An arginine stands on a loop of the target, just after an aspartate and an asparagine and a few residues before a helix that carries a glutamate. This patch of mixed charge belongs to an antitoxin Xre/MbcA/ParS-like toxin-binding domain-containing protein from Acidobacteriota, and the binder is an antibody Fv. All structures and binding outcomes here come from modelling, and none has been measured.

Target sequence: MTSPAAVARLVPVIAHAVAVFGDEQKATHWLSTPLPLLDNRAPAELLVTDDGIELVERTLTRIEHNIPS

Starting antibody: VH: EVQLLESGGGLVQPGGSLRLSCAASGIDDIDDYSMYWVRQAPGKGLEWIGSIQGILFVTTYYADSAKGRFTISRDNSKNTLYLQMNSLRAEDTAVYYCARNHGSSPDAMGLWGQGTLVTVSS VL: DIQMTQSPSSLSASVGDRVTITCQASESISSNSLAWYQQKPGKAPKLLIYRASTLESGVPSRFSGSGSGTDFTLTISSLQPEDFATYYCQQRYSPPGPHWTFGGGTKVEIK

Computed backbone of the complex, before any changes:
């Protein structure tokens, strides 16, 4: 079970994913799906390091700005 | 200083079971890390056995040699990682190490225990 | 299914020598997943380099890593007595599921 401090640190990245994908199920699926642009890691795997959290946030920001309307 | 210490190794007969423990000390929470089991047969190289990955969607992964026989778990209240080994065979004889991911890389094993020896023979 | 082939399996060198160890993957891999470890007899492995070329804290600057794709190199620019050990490369292979694969090791011995 993830520590309460770790959960609180991750709330911003989870909220960002939900905002980008529009619902919790799509955000959860994305976080758990290996992605080629992340060296075939699921974003959730990267969240064990501060650098990994930053990379996931940057990735979400890139998706947000590059999603076709 | 965070340290990992394996225990629970010993002599076991083929077909037997054994549970290894990996206790973290020095004030760290293993729940915040990916953790690994790696073994080394006498005179041989390193072999990844399995891992417990991620914080939010914690998933266990196993090498083909371990699937169906070994189970990784952790107990947050004891800051301890476990390897349950069932249906042991002679080829499982090895020193078993636990490891934790590096603070800047989820895939690199930055902190290692000193290992515990498992001998499977009659 | 990715195999990691280390070369040579062993070598003899003198203090002060430049030592080069190679690791070749059977398919192209991400440099971000490539690490190098040092192991002395009776001891646990120790991380030297991660992300192919990033030196771990406390590791002497005579160690360096390079490479990409299928070919990766660990170099010791001027071998010291404490560097006689076995060295392993390691990568994370993802499809069809994540597997961590170590090379066979390179034993560096005193000449």
């Amino acid at each position: 079970m993830t520590s309460p401090a770790a959960v609180a640190r991750l709330v911003p990245v989870i909220a960002h994913a939900v905002a980008v994908f529009g619902d919790e199920q799509k955000a959860t699926h994305w976080l758990s799906t290996p992605l080629p642009l992340l060296d075939n890691r699921a974003p959730a795997e990267l969240l064990v390091t501060d650098d990994g959290i930053e990379l996931v946030e940057r990735t979400l920001t890139r998706i947000e700005h590059n999603i076709p309307s | 200083e965070v340290q990992l210490l394996e225990s629970g190794g010993g002599l076991v007969q083929p077909g037997g079971s054994l549970r290894l423990s990996c206790a973290a000390s020095g004030i760290d929470d293993i729940d915040d890390y990916s953790m690994y089991w790696v073994r080394q047969a006498p005179g041989k190289g390193l072999e990844w056995i399995g891992s417990i990955q991620g914080i939010l969607f914690v998933t266990t992964y196993y090498a083909d040699s371990a699937k169906g026989r070994f189970t990784i778990s952790r107990d947050n209240s004891k800051n301890t990682l476990y390897l349950q080994m069932n249906s042991l065979r002679a080829e499982d004889t090895a020193v078993y190490y636990c490891a934790r991911n590096h603070g800047s890389s989820p895939d690199a094993m930055g902190l290692w225990g000193q290992g515990t020896l498992v001998t499977v023979s009659s | 299914d990715i195999q990691m082939t280390q070369s040579p399996s062993s070598l003899s060198a003198s203090v002060g020598d430049r030592v080069t160890i190679t690791c070749q993957a059977s398919e192209s891999i991400s440099s971000n997943s490539l690490a190098w470890y040092q192991q002395k007899p009776g001891k646990a492995p120790k991380l030297l380099i991660y992300r192919a070329s990033t030196l771990e804290s406390g590791v002497p600057s005579r160690f360096s890593g390079s490479g990409s794709g299928t070919d990766f190199t660990l170099t010791i620019s001027s071998l010291q007595p404490e560097d006689f050990a076995t060295y392993y490369c390691q990568q994370r292979y993802s499809p069809p599921g994540p597997h961590w694969t170590f090379g066979g090791g390179t034993k560096v011995e005193i000449k």

Numbering runs sequentially along each chain and follows no antibody scheme. The arginine is target Arg41. The starting light chain meets its loop and nearby Glu45, while heavy-chain CDR-H3 approaches Arg41 itself. CDR-H2 lies on a largely hydrophobic helical surface, and CDR-H1 reaches the target's N-terminus. Each round is compared with the baseline, the best design so far.

Round 1 makes the swap heavy-chain Asp107→Ser, which is predicted to weaken binding. The aspartate forms a salt bridge with target Arg41, and the variant has no reliably modelled pose. Serine is shorter and neutral, so loss of the charge pair is the likely cause.

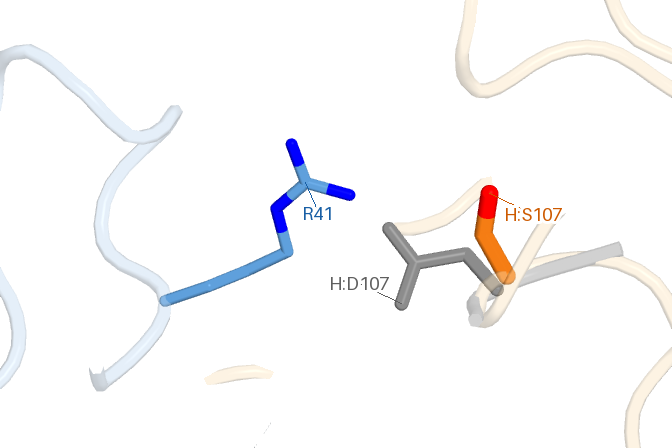
Heavy-chain Asp107→Ser beside target Arg41, with the old side chain gray, the new one orange and the target's residues blue. The close-ups each come from a single predicted structure, whose polar contacts are dashed; the text goes by what most predictions agree on, which may be fewer bonds.

In round 2, heavy-chain Pro106→Arg + light-chain Ser94→Arg is expected to reduce affinity. The proline packs against target Arg41, and the serine hydrogen-bonds to the backbone of target Asn40. The variant cannot be placed with confidence. Added positive charge near Arg41 may be unwelcome, though either swap could be responsible.

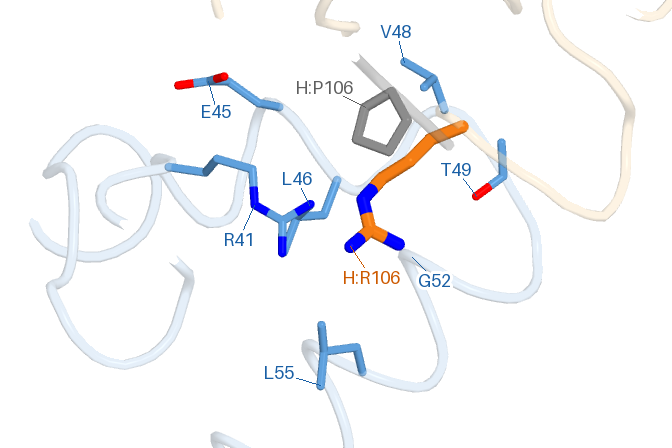
Heavy-chain Pro106→Arg with target Arg41, Glu45, Leu46, Val48 and Thr49.

Round 3, heavy-chain Gly54→Ser + light-chain Arg92→Gly, is predicted to destabilize the complex. Although close to the like charge of target Arg41, the binder's arginine makes a salt bridge with Glu45 and a hydrogen bond to the Asn40 backbone. Glycine cannot replace that side chain, and serine may crowd a spot that grazes target Ala44, Glu45 and Val48. The pose is too uncertain to tell.

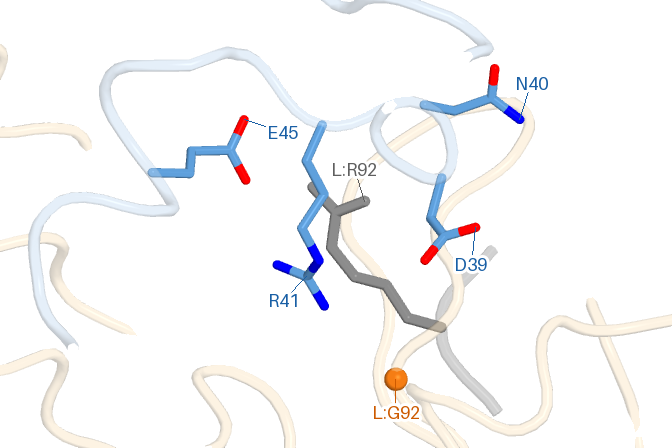
Light-chain Arg92→Gly with target Asp39, Asn40, Arg41 and Glu45.

With heavy-chain Tyr33→Arg + light-chain Ser33→Ala, round 4 leaves predicted affinity about the same. The tyrosine only brushes target Val48, whereas the arginine hydrogen-bonds to its backbone but approaches the like charge of target Arg9. Neither light-chain residue makes steady contact. Gains elsewhere at target Ala6 and Val48 seem to offset losses at Met1, Ser3 and Leu47. The starting design remains the baseline.

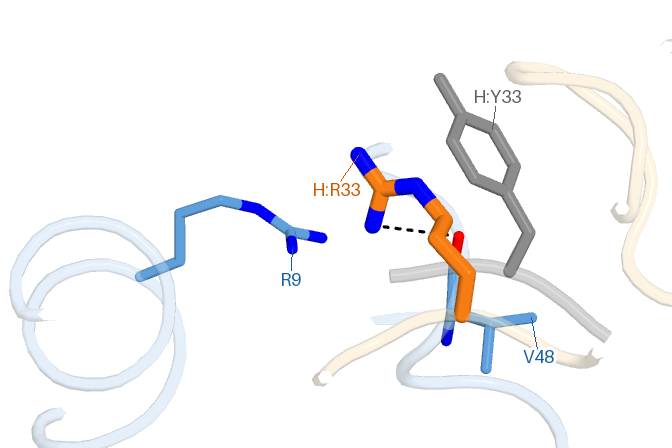
Heavy-chain Tyr33→Arg with target Arg9 and Val48.

The round 5 variant, heavy-chain Asp29→Ser + light-chain Ser33→Leu, is predicted to bind far more tightly. Where the aspartate hardly reaches target Ser3, the new serine packs against it and hydrogen-bonds to the Met1 backbone. The leucine fills a previously idle position, lying against target Asp39 and Arg41; even charged residues have carbon stems that can support nonpolar packing.

Heavy-chain Asp31 also gains a hydrogen bond to the Met1 backbone, and heavy-chain Pro106 settles on target Leu46 and Val48, while light-chain Arg92 gives up its bond to Asn40. The swaps cannot be credited separately, and both enter the baseline.

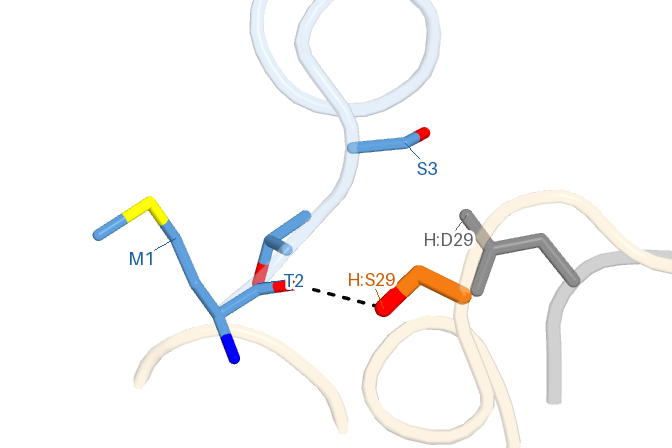
Heavy-chain Asp29→Ser with target Met1, Thr2 and Ser3.

Round 6 tries heavy-chain Tyr33→Phe + light-chain Ser94→Arg and is predicted to weaken binding sharply, leaving no dependable pose. Phenylalanine removes a hydroxyl from a residue with little target contact. Arginine replaces a small residue fitted against target Asn40 and, having also featured in round 2, is the likelier suspect.

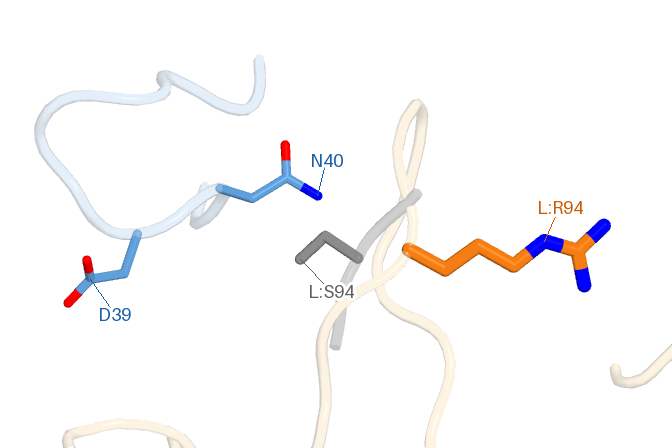
Light-chain Ser94→Arg with target Asp39 and Asn40.

For round 7, heavy-chain Ser29→Ala + heavy-chain Phe57→Ser is expected to reduce affinity greatly. Neither new residue holds steadily to the target. Alanine lacks the serine's hydroxyl, and the bond to the target Met1 backbone disappears. Serine cannot cover target Thr28, Leu31 and Ala44 as the aromatic ring does. Heavy-chain Asp31 and Asp32 also lose backbone bonds to the N-terminus, suggesting that the disturbance spreads.

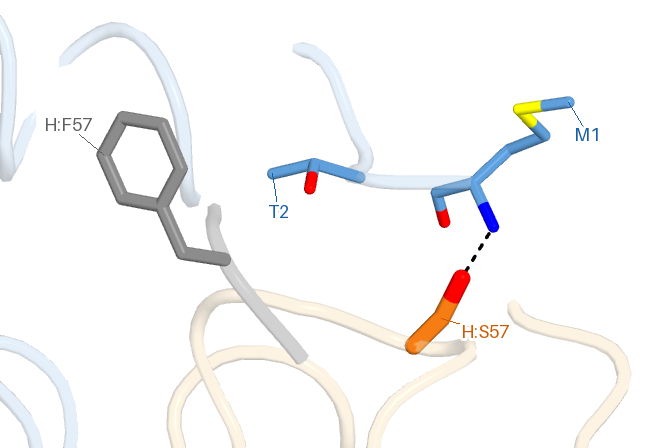
Heavy-chain Phe57→Ser with target Met1 and Thr2, the old binder superimposed on the new pose.

Light-chain Arg92→Gln, in round 8, is predicted to destabilize the complex severely. The arginine packs on target Arg41 and pairs with Glu45, while the glutamine variant finds no convincing placement. Glutamine is polar but shorter and uncharged, so this lone swap suggests that the position needs arginine's charge, its reach or both.

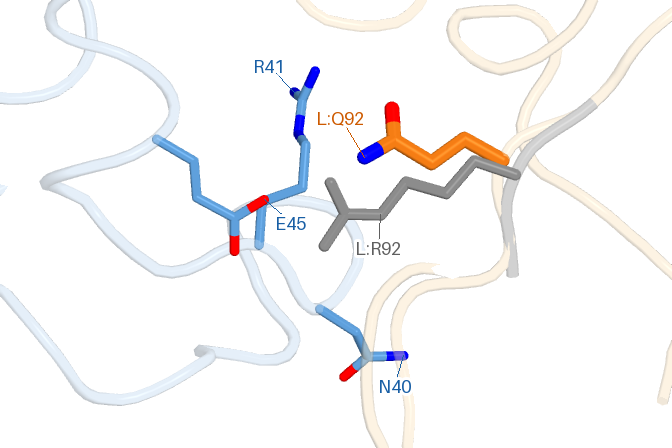
Light-chain Arg92→Gln with target Asn40, Arg41 and Glu45, the variant superimposed on the earlier pose.

In round 9, light-chain Ser30→Asn + light-chain Ser94→Asn is predicted to bind more weakly. The first asparagine preserves the hydrogen bond and packing with target Asp39. The second still touches target Asn40 but shifts its backbone bond to Asp39. Light-chain Asn32 loses its own bond to Asp39, and heavy-chain Pro106 leaves target Val48. The larger amides may unsettle a closely fitted polar network.

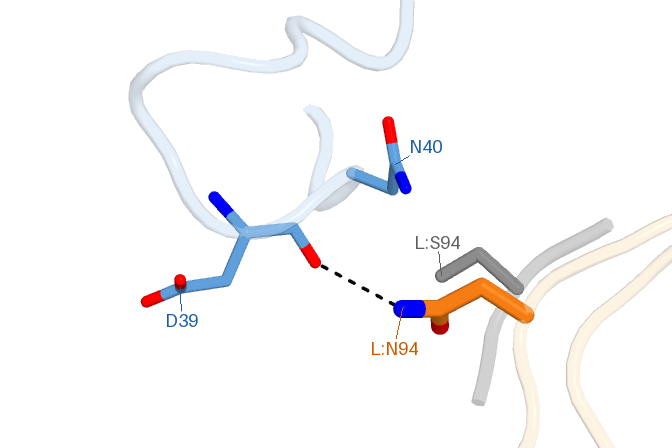
Light-chain Ser94→Asn with target Asp39 and Asn40.

Round 10 combines heavy-chain Leu56→Asn + heavy-chain Asn101→Gly, and is expected to reduce affinity substantially. The leucine rests on target Leu10, while the original asparagine only skims target Val48 and Thr49. A polar amide probably suits the hydrophobic surface poorly, and glycine may loosen CDR-H3, but no trustworthy pose separates these explanations.

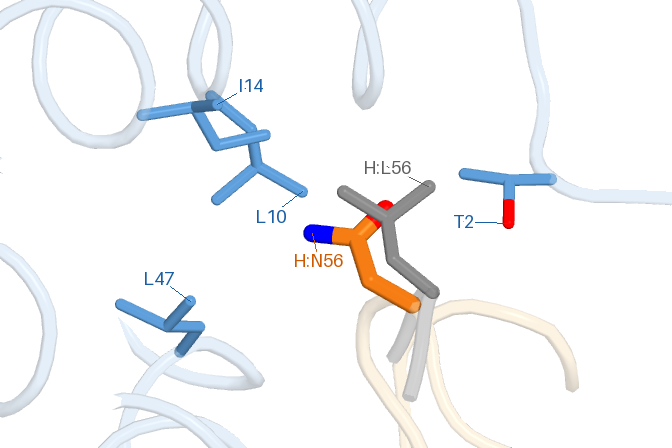
Heavy-chain Leu56→Asn with target Thr2, Leu10, Ile14 and Leu47, the variant overlaid on the earlier pose.

Heavy-chain Pro106→Met, the swap in round 11, is predicted to weaken binding greatly. The proline packs on target Leu46, Val48 and Thr49, and with methionine the pose becomes uncertain. Since both are nonpolar, proline's compact shape or its restraint on the loop backbone is probably what matters.

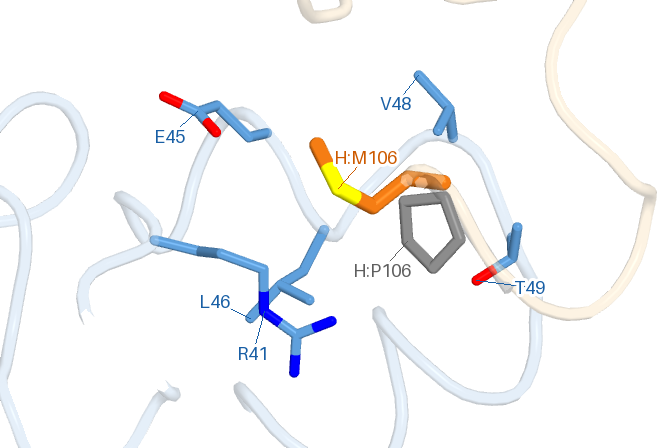
Heavy-chain Pro106→Met with target Arg41, Glu45, Leu46, Val48 and Thr49.

Round 12 brings heavy-chain Asn101→Asp + light-chain Ser30→Asn, which is predicted to destabilize the complex markedly and yields no reliable pose. The aspartate puts a charge near target Val48 and Thr49, neither of which can balance it. The light-chain asparagine keeps its contacts with target Asp39 in round 9, but that variant also falls short, so both swaps remain suspect.

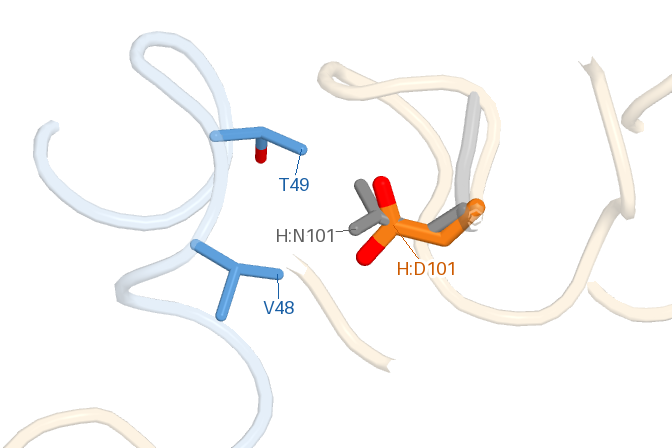
Heavy-chain Asn101→Asp with target Val48 and Thr49, the variant overlaid on the earlier pose.

In round 13, heavy-chain Ile55→Leu + light-chain Ser94→Thr is expected to enhance affinity. Leucine covers the same target residues as isoleucine: Thr2, Leu10, Leu47 and Val48. Threonine retains the serine's packing and backbone bond at target Asn40. Heavy-chain Gln53 gains contact with target Glu45, while heavy-chain Leu56 loses contact with Leu10. These small shifts do not clearly explain the gain, which may reflect a closer fit. Both swaps join the baseline.

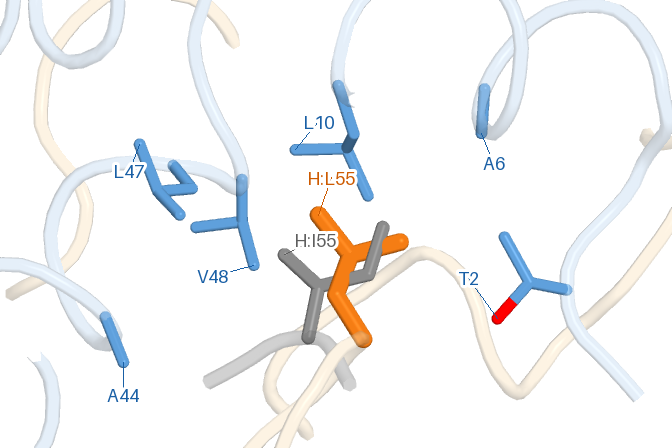
Heavy-chain Ile55→Leu with target Thr2, Ala6, Leu10, Ala44, Leu47 and Val48.

The round 14 variant, heavy-chain Ser34→Tyr + heavy-chain Asp107→Ser, is predicted to bind much more weakly and has no well-defined pose. Tyrosine adds bulk where serine scarcely meets target Val48. Removing the aspartate relieves a like-charge approach to target Glu45 but sacrifices the bridge to Arg41. That swap is already unfavorable alone in round 1, so the tyrosine's share is unknown.

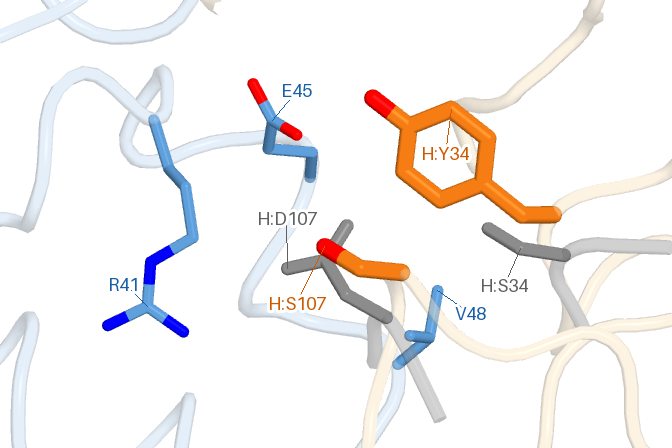
Heavy-chain Ser34→Tyr + heavy-chain Asp107→Ser with target Arg41, Glu45 and Val48.

Round 15, heavy-chain Ser104→Gln + light-chain Thr94→Arg, is predicted to weaken binding by a wide margin. Glutamine, like serine, stays at the fringe of target Thr49 and Asp51. The arginine reaches target Pro34 and forms a salt bridge with Glu45, but abandons Asn40, and heavy-chain Pro106 loses target Val48 and Thr49. The new charge pair apparently fails to repay the lost fit.

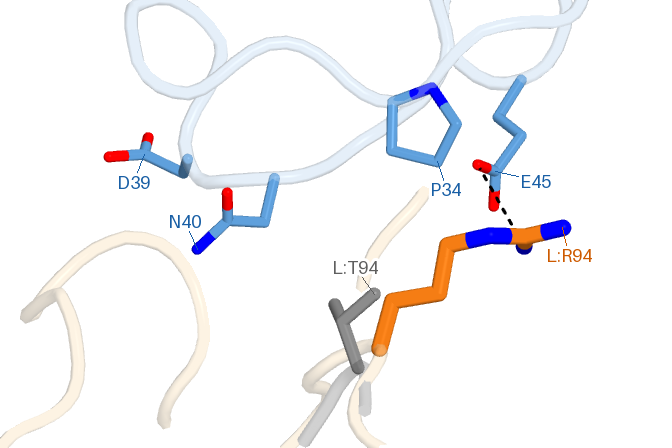
Light-chain Thr94→Arg with target Pro34, Asp39, Asn40 and Glu45.

With heavy-chain Gln53→Glu + light-chain Thr94→Ala, round 16 is expected to reduce affinity. Neutral packing on target Glu45 gives way to neighboring negative charges. Alanine still touches target Asn40 but lacks a hydroxyl, and the backbone bond is lost. Heavy-chain Pro106 again slips off target Val48 and Thr49. Either swap could account for the decline.

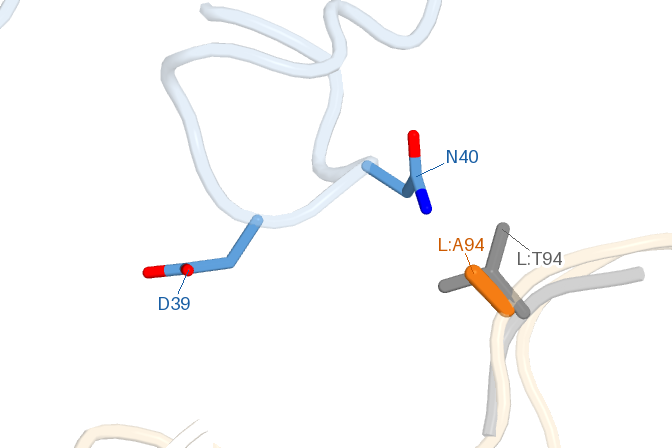
Light-chain Thr94→Ala with target Asp39 and Asn40.

Round 17 introduces heavy-chain Ser34→His, which is predicted to strengthen binding. The serine barely reaches target Val48, whereas histidine packs against both Val48 and Glu45 and hydrogen-bonds to the Glu45 backbone. Its compact polar ring seems to fill spare room while satisfying a backbone group, outweighing the packing lost by heavy-chain Gln53 and Asn101. The histidine is carried into the baseline.

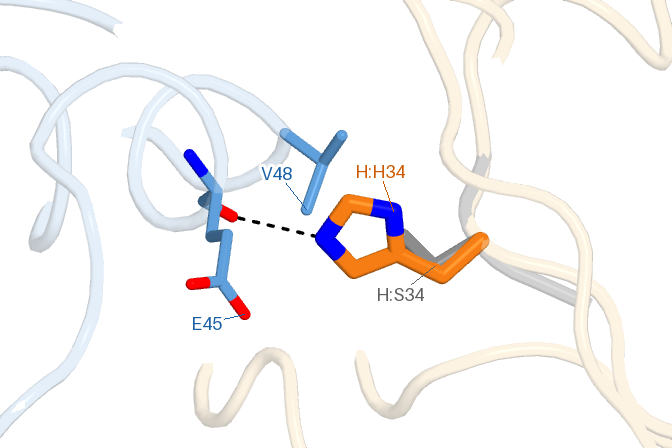
Heavy-chain Ser34→His with target Glu45 and Val48.

In round 18, heavy-chain Asp31→Thr + heavy-chain Leu55→Trp is predicted to destabilize the complex. Threonine loses the aspartate's backbone bond and close packing at target Met1. Tryptophan keeps target Thr2, Leu10 and Val48 and extends to Ala6 and Val7, but leaves Leu47, while heavy-chain Leu56 loses target Ala44. The wider ring may displace its neighbor, although the weakened N-terminal contact could equally be responsible.

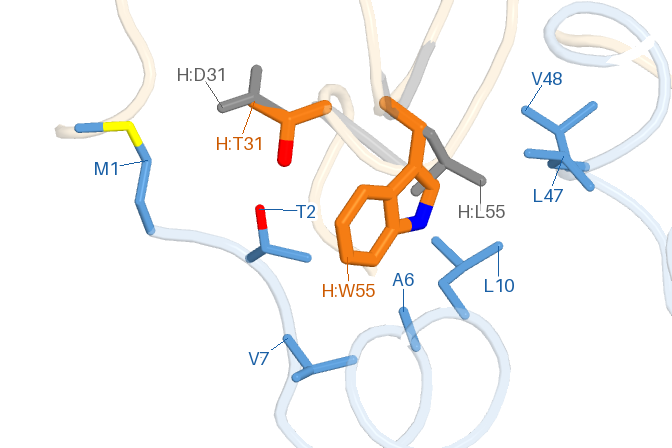
Heavy-chain Asp31→Thr + heavy-chain Leu55→Trp with target Met1, Thr2, Ala6, Val7, Leu10, Leu47 and Val48.

The best design is the one from round 17, carrying heavy-chain Asp29→Ser + Ser34→His + Ile55→Leu and light-chain Ser33→Leu + Ser94→Thr. Its interface is modelled with confidence, and it is predicted to bind far more tightly than the starting antibody.

Final antibody: VH: EVQLLESGGGLVQPGGSLRLSCAASGIDSIDDYHMYWVRQAPGKGLEWIGSIQGLLFVTTYYADSAKGRFTISRDNSKNTLYLQMNSLRAEDTAVYYCARNHGSSPDAMGLWGQGTLVTVSS VL: DIQMTQSPSSLSASVGDRVTITCQASESISSNLLAWYQQKPGKAPKLLIYRASTLESGVPSRFSGSGSGTDFTLTISSLQPEDFATYYCQQRYTPPGPHWTFGGGTKVEIK

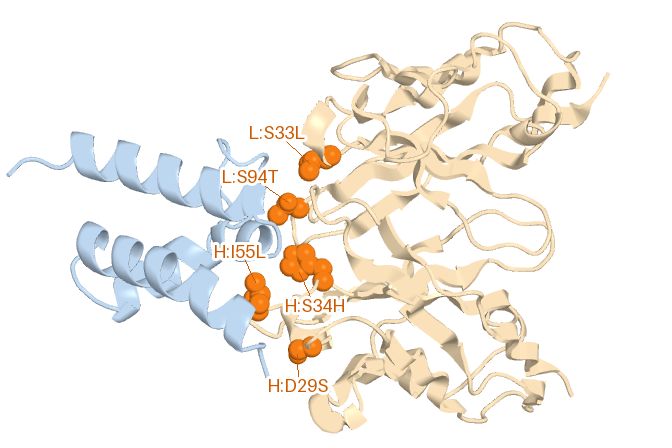
The whole final complex, with the target pale blue, the binder pale orange and side chains that differ from the start as orange spheres.

For this target, the predictions favor complementary charges at the mixed patch: heavy-chain Asp107 for target Arg41 and light-chain Arg92 for target Glu45. Beside them, they favor compact heavy-chain Pro106 on target Leu46, Val48 and Thr49, and the polar ring of heavy-chain His34 against Glu45 and Val48. Each of these preferences is supported by a swap made alone.

Paired swaps give more tentative support to small hydroxyl side chains at light-chain 30 and 94, facing target Asp39 and Asn40, and to leucine at light-chain 33. They also favor leucines at heavy-chain 55 and 56 and phenylalanine at 57 on the helical surface, with heavy-chain Ser29 and Asp31 holding the N-terminal backbone. The modelled results argue against neutralizing either salt bridge, replacing the proline with a long side chain, putting polar residues on the hydrophobic patch, placing negative charge at heavy-chain 53 or 101, or extending light-chain 94 to arginine.